Interviewer: The target is a phage protein from Enterobacteriaceae: MNKLLSLELQKDILDALLVFHPHRMTADQYFDCFGDCDEFQMLANVDALIGQGLIDDTAIHVCDGEKFISLGS

The starting design is a 93-residue minibinder: MEDLEEIKKMIREVYEAFREIEAEPGLSEDEKRRAIYFILKRLREELAEFRNSLTKEEVEALKEEMRELFKDESSPLDMIFAWYLHSIIRSLQ

Predicted complex (target, then binder):
């Protein structure tokens, strides 16, 4: 089992997006919700949600092989 | 303490560079993202010597300072910068 994937975290991500919809989360709001989460765990679960078609693929940006999260795009 | 204040100064300098990049009319969005990535990658490399130099309280103070810089910001560039900066600060623990 992939220990980075968490259905609970995926639900929390979707719930947060719904709370702030149609507005983008501010950086402060993001860190209130997810600031204590490991960045690799966040990347894995955001990527899983993109792969399921549940969030837009612009939630992850790639530069020089590095991935960055930008939720709410 | 001296390490914390030096790190705060370095973060503030990178933040000011970020705002100059964001405001630059001659850069495309892709060019801005690459420039932001490079200044943050350089900051991560420069801060590597401070790993384990800070207490948990000092790391939390850095996180709070970062959050104050972005408390009302939601643009994609702000989020990318803030996210990577937060990752850098977490790496200091």
């Amino acid at each position: 089992m992939n220990k980075l994937l968490s259905l609970e975290l995926q639900k929390d991500i979707l719930d947060a997006l719904l709370v702030f919809h149609p507005h983008r989360m501010t950086a402060d709001q993001y860190f209130d919700c997810f600031g204590d989460c490991d960045e690799f765990q966040m990347l894995a679960n955001v990527d899983a949600l993109i792969g399921q078609g549940l969030i837009d693929d612009t939630a992850i940006h790639v530069c020089d092989g590095e991935k960055f999260i930008s939720l709410g795009s | 303490m001296e390490d914390l204040e030096e790190i705060k100064k370095m973060i503030r300098e990178v933040y000011e560079a970020f705002r100059e990049i964001e405001a630059e009319p001659g850069l495309s969005e892709d060019e801005k993202r690459r420039a932001i990535y490079f200044i943050l990658k350089r900051l991560r490399e420069e801060l590597a010597e401070f790993r384990n130099s800070l207490t948990k309280e000092e790391v939390e103070a850095l996180k709070e300072e970062m959050r104050e810089l972005f408390k009302d910001e939601s643009s994609p560039l702000d989020m990318i910068f803030a996210w990577y900066l937060h990752s850098i600060i977490r790496s200091l623990q």

How does it sit?

Designer: Its fourth helix lays M79, I80 and W83 against a patch that includes the target's Y30, H61 and F68. The preceding loop meets target R24 and A27, helix 3 touches target F31, and Y37 in helix 2 rests on target C63, D64, E66 and F68. All structures and binding outcomes here are computed, not measured.

Interviewer: How does Y37D+R67I+F70P affect recognition of the target?

Designer: Predicted recognition suffers, and no reliable pose emerges. The mutant removes Y37's ring and R67's salt bridges to target D28 and D32, and puts proline in helix 3. Any of these could be responsible, so the starting design remains the current lead.

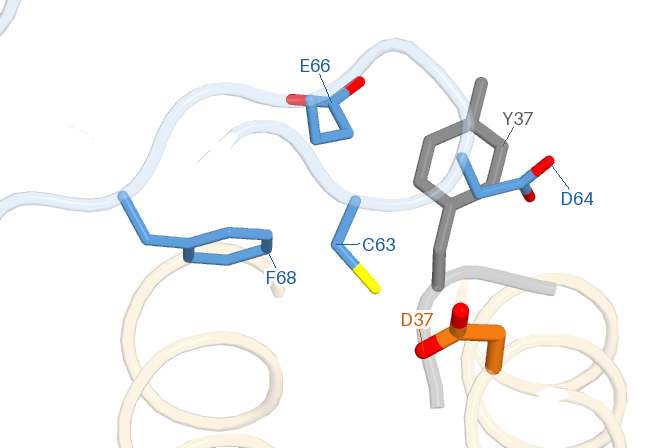
Y37D near target C63, D64, E66 and F68, with the old side chain gray, the new one orange and target residues blue. These views use one predicted model apiece and draw its polar contacts as dashes; some don't hold up in repeat predictions, and the text doesn't count them.

Interviewer: Could S74A weaken the interaction?

Designer: Unlikely; predicted binding stays similar. Alanine keeps this loop position's backbone hydrogen bond to target R24 and its packing against R24 and T26. The hydroxyl seems dispensable, though serine stays.

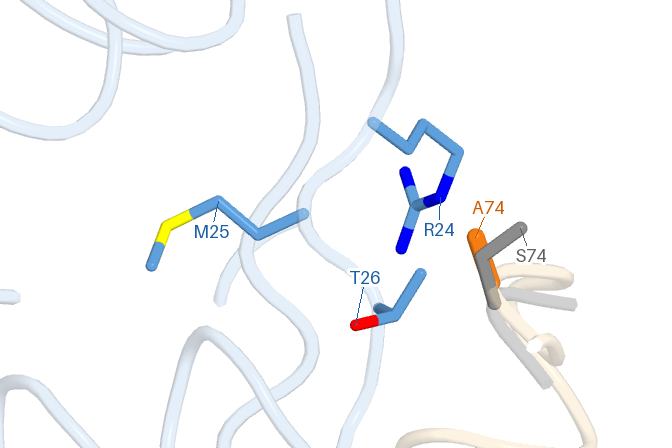
S74A beside target R24, M25 and T26.

Interviewer: Is M66L+S74A+W83F expected to enhance or reduce affinity?

Designer: It is expected to reduce it, and the binder finds no convincing position. S74A is neutral alone, so suspicion falls on replacing M66, which touches target F31, or W83, whose hydrogen bond to target Y30 phenylalanine cannot make.

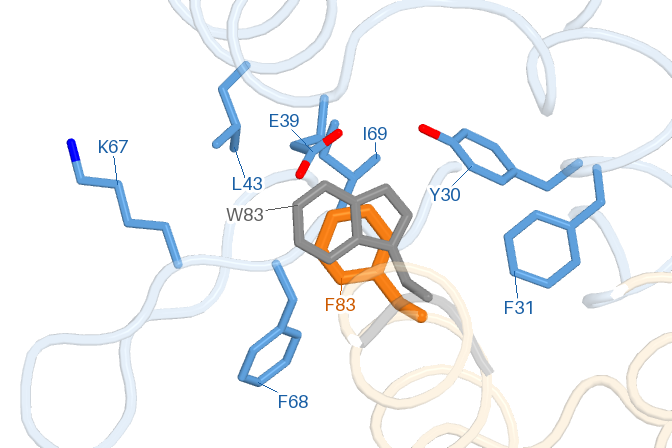
W83F among target Y30, F31, E39, L43 and F68.

Interviewer: Does A82V hurt binding?

Designer: Yes, in the prediction, which gives no dependable pose. A82 in helix 4 lies against target F31, and I infer that a branched side chain is too bulky there.

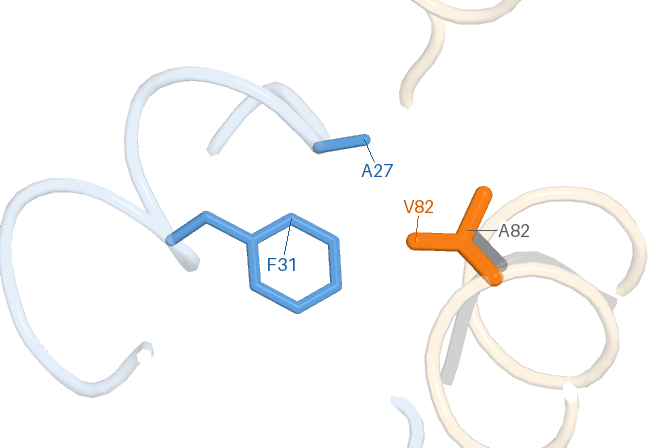
A82V next to target A27 and F31.

Interviewer: What does R33I+E73K+S87R do to recognition?

Designer: Predicted recognition improves, and this mutant becomes the current lead. In helix 2, I33 rests on target H61, which arginine only grazed. K73 keeps the loop's backbone bond to target A27. R87 trades serine's hydrogen bond to target E39 for packing there and a salt bridge to E66. Added positive charge plausibly suits this acidic target, but no single replacement can take the credit.

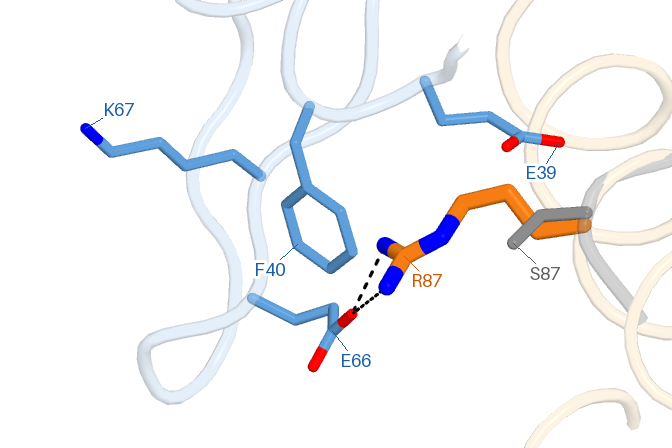
S87R with target E39, F40, E66 and K67.

Interviewer: Could D30R+R67L+D72G weaken the interaction?

Designer: Unlikely; it is predicted to strengthen it, so all three carry forward. L67 exchanges a salt bridge to target D32 for nonpolar contact with F31, and G72 gains a backbone hydrogen bond to target D28. Position 30 makes no lasting contact either way. Removing two aspartates may ease repulsion, although the I33 and A82 contacts are lost.

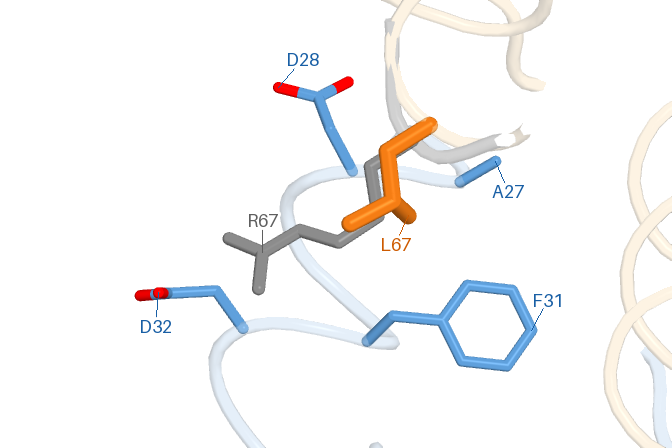
R67L facing target A27, D28, F31 and D32.

Interviewer: Should S74N+H86F+R90K raise or lower affinity?

Designer: It is expected to lower it greatly. N74 adds a hydrogen bond to target R24. In helix 4, F86 keeps target F31 but loses G35, and K90 swaps bonds to the target's D36 and C37 backbone for a salt bridge to E39. The binder's M66 and G72 contacts also go, suggesting a wider disturbance.

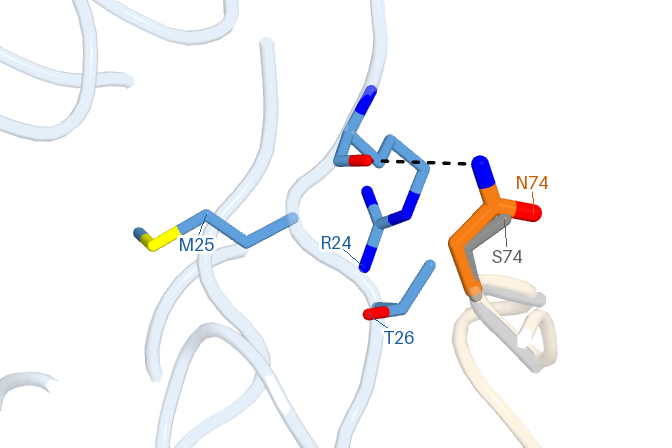
S74N alongside target R24, M25 and T26.

Interviewer: Does F70M hurt binding?

Designer: No, it is predicted to help, and joins the current lead. Both side chains in helix 3 merely brush target A27 and D28, and binder Y84 loses contact with target E66, so the contacts don't explain the gain.

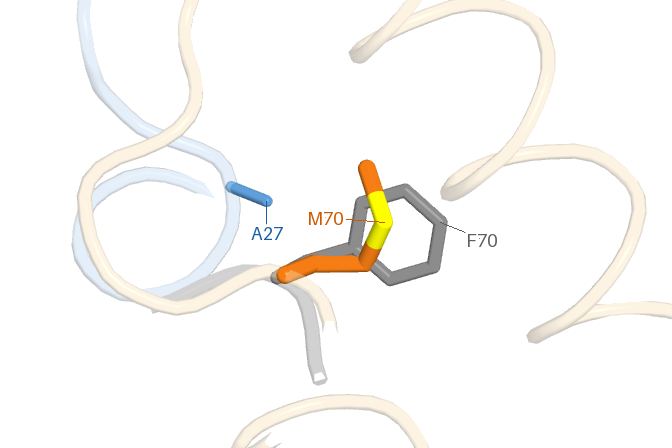
F70M near target A27.

Interviewer: How is recognition affected by S74L?

Designer: It suffers badly in the prediction. Leucine still touches target T26, but the backbone bond and packing with R24 disappear, and binder P76 also loses R24. Despite new contacts elsewhere, the loop seems to need a small residue here.

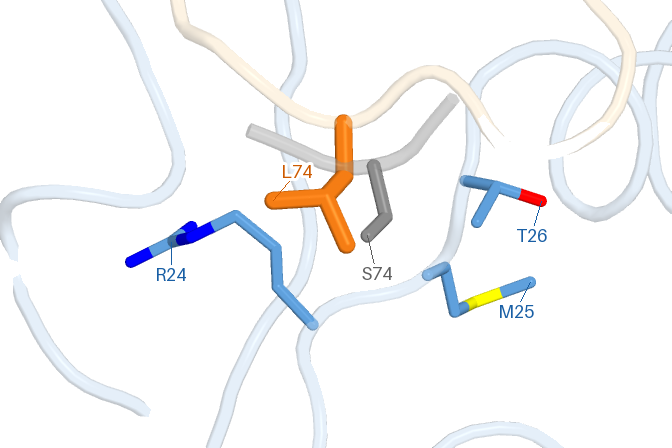
S74L beside target R24, M25 and T26.

Interviewer: Might M79Q weaken the interaction?

Designer: Yes, predicted binding is far weaker. Methionine packs against target T26, A27, Y30 and S70. Glutamine keeps only the S70 packing, while hydrogen bonding to target R24, S70 and the M25 and L71 backbone. Those bonds apparently cannot repay the lost nonpolar contact and the cost of taking an amide out of water.

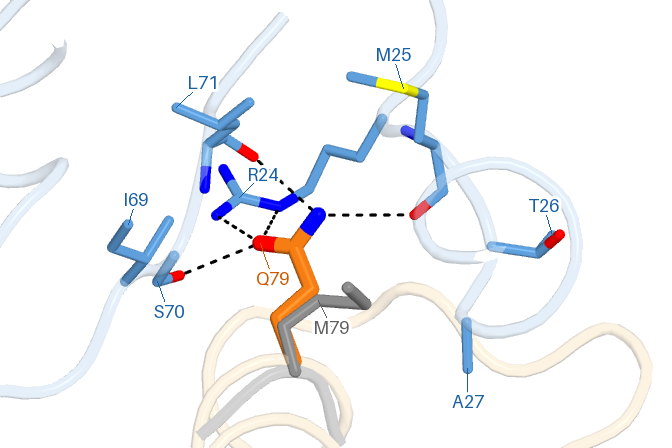
M79Q among target R24, M25, A27, S70 and L71.

Interviewer: Is K73P+S75R+M79A expected to be affinity-enhancing or affinity-reducing?

Designer: Strongly reducing, with no credible pose predicted. Proline lacks the backbone NH that position 73 may need for target A27, arginine brings positive charge near target R24, and alanine removes most of M79's packing surface. Their effects can't be separated.

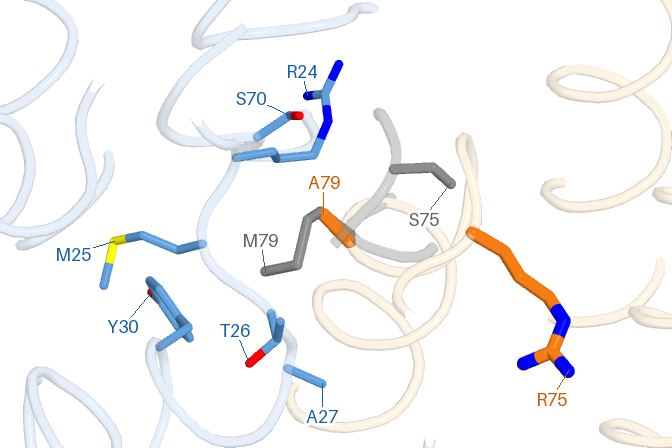
M79A and S75R near target R24, T26, A27, Y30 and S70.

Interviewer: Does L77P+W83T+Y84M harm binding?

Designer: No, predicted binding improves, making this the current lead. T83 only skims the patch tryptophan covered and loses the hydrogen bond to target Y30. M84 keeps contact with target F68, while position 77 stays off the interface. Meanwhile, binder Y37 gains a hydrogen bond to target E66, K71 reaches target D28, and R87 meets target F68. Perhaps less bulk lets the binder settle differently.

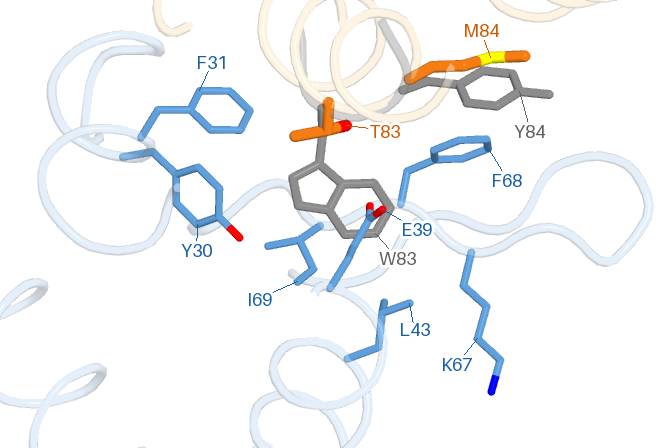
W83T and Y84M facing target Y30, F31, E39, F68 and I69.

Interviewer: What happens to recognition with K41Y+I80K+R87L?

Designer: Predicted recognition falls sharply. Leucine forfeits R87's salt bridges to target E39 and E66 and its bond to the K67 backbone. K80 shifts from target H61 to F68, and Y41 loses lysine's faint contact with target D64. Binder Y37 also loses most of its contacts. The missing salt bridges are one plausible cause among several.

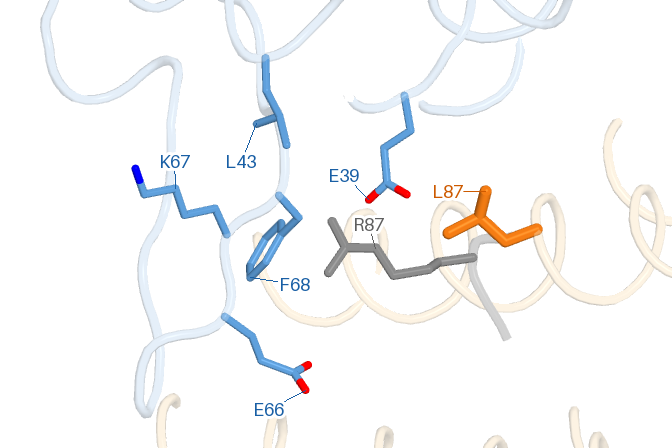
R87L with target E39, E66, K67 and F68.

Interviewer: Could Y37V+T55S+T83W weaken the interaction?

Designer: Yes, considerably, by prediction. Tryptophan regains broad packing around target Y30 and F68, but V37 retains only target C63, and binder M79 loses target Y30 and S70. Loop position 55 makes no steady contact. Refilling the space at 83 doesn't appear to make up for those losses.

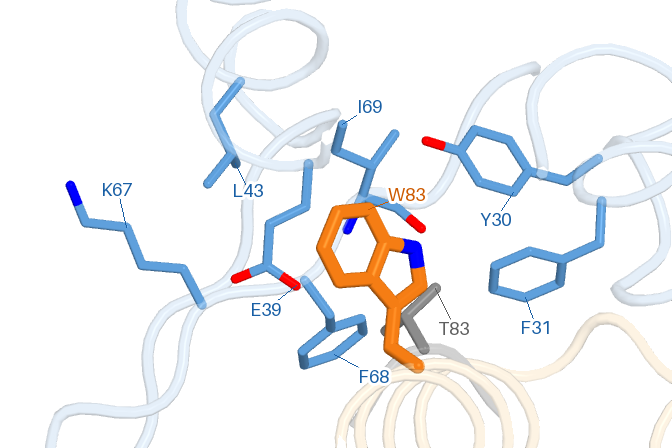
T83W among target Y30, F31, E39, F68 and I69.

Interviewer: Would you expect Y37Q to enhance or reduce affinity?

Designer: I expect a large reduction. Tyrosine covers target C63, D64 and F68 and hydrogen bonds to E66, whereas glutamine hardly engages that area. Binder R44's salt bridge to target E66 and S74's bond to target R24 also vanish. The ring probably helps position the whole binder.

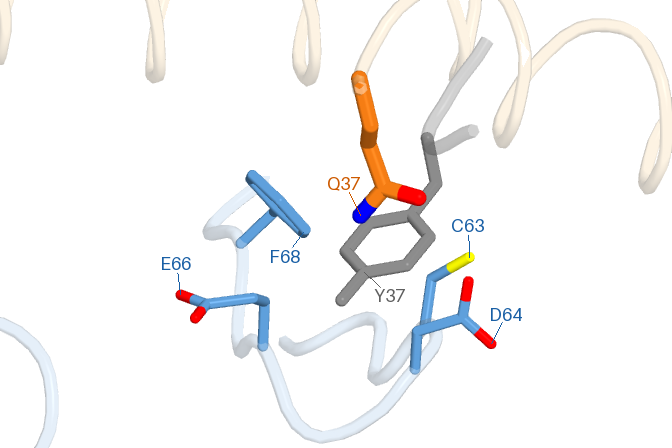
Y37Q near target C63, D64, E66 and F68.

Interviewer: Does I80Y hurt binding?

Designer: Yes, severely, according to the prediction. Isoleucine sits against target H61, while tyrosine meets F68 instead, and binder Y37 loses its hold on target C63, D64 and E66. The larger ring may push that neighbouring contact out of place.

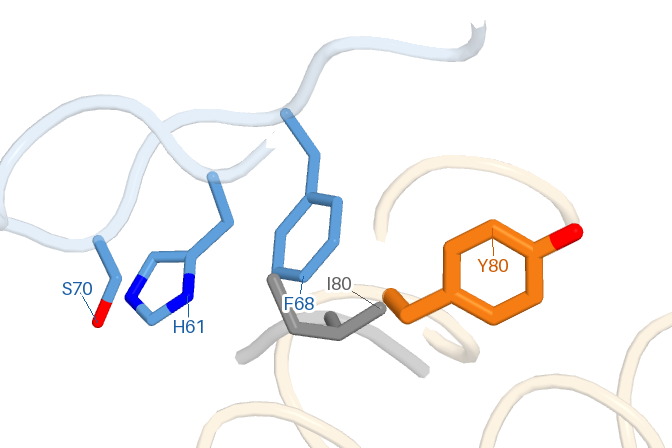
I80Y beside target H61, F68 and S70.

Interviewer: And how does Y37W+K71Y+S74T affect recognition?

Designer: Predicted recognition is much poorer. W37 covers the same area, with its hydrogen bond moved from target E66 to D64. Y71 still touches target D28, and T74 keeps serine's contacts. These don't account for the drop, though lost charge at 71 or crowding at 74 could contribute.

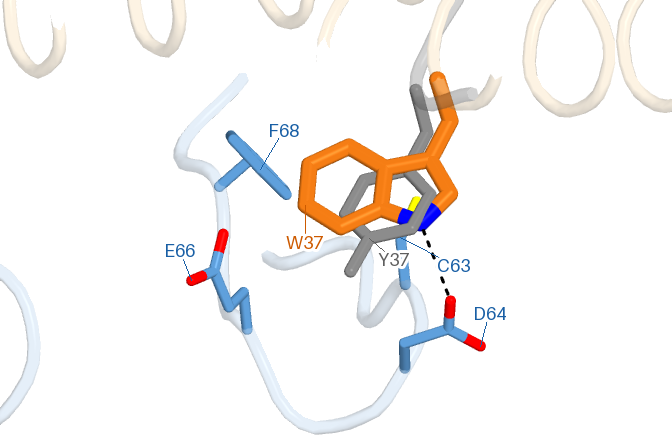
Y37W against target C63, D64, E66 and F68.

Interviewer: Which design comes out best overall?

Designer: The one carrying D30R+R33I+R67L+F70M+D72G+E73K+L77P+W83T+Y84M+S87R. It has a confidently modelled interface and far better predicted binding than the start.

Its sequence is: MEDLEEIKKMIREVYEAFREIEAEPGLSEREKIRAIYFILKRLREELAEFRNSLTKEEVEALKEEMLELMKGKSSPPDMIFATMLHRIIRSLQ

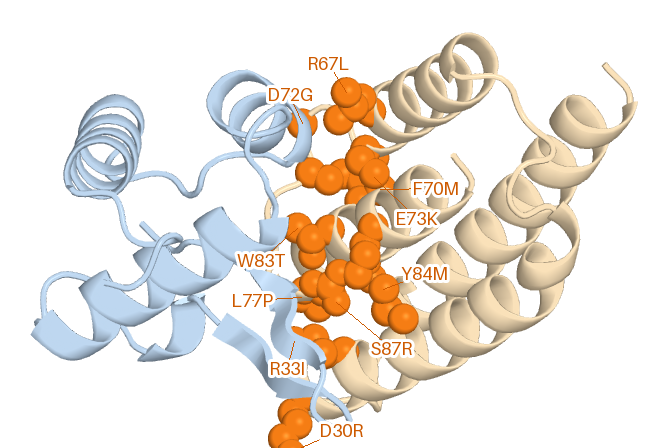
The final complex, with the target pale blue, the binder pale orange and side chains that differ from the start as orange spheres.

Interviewer: What does this target want from a binder?

Designer: The predictions favor tyrosine at 37 against target C63 to F68, methionine at 79 against target A27 and Y30, and a compact nonpolar residue at 80 against target H61. Binder M66, L67 and H86 surround target F31, and M84 meets target F68. Methionine is preferred to phenylalanine at 70, while 83 needn't be large.

The binder's loop from 72 to 74 supplies backbone hydrogen bonds to target D28, A27 and R24, with serine or alanine fitting at 74. Arginines at 44, 87 and 90 pair with the target's E39 and E66, though their individual worth is untested.

The predictions argue against extra bulk at 74, 80 or 82, a polar side chain at 79, and losing the ring at 37. New hydrogen bonds seem a poor trade when they displace the packing that holds the binder in place.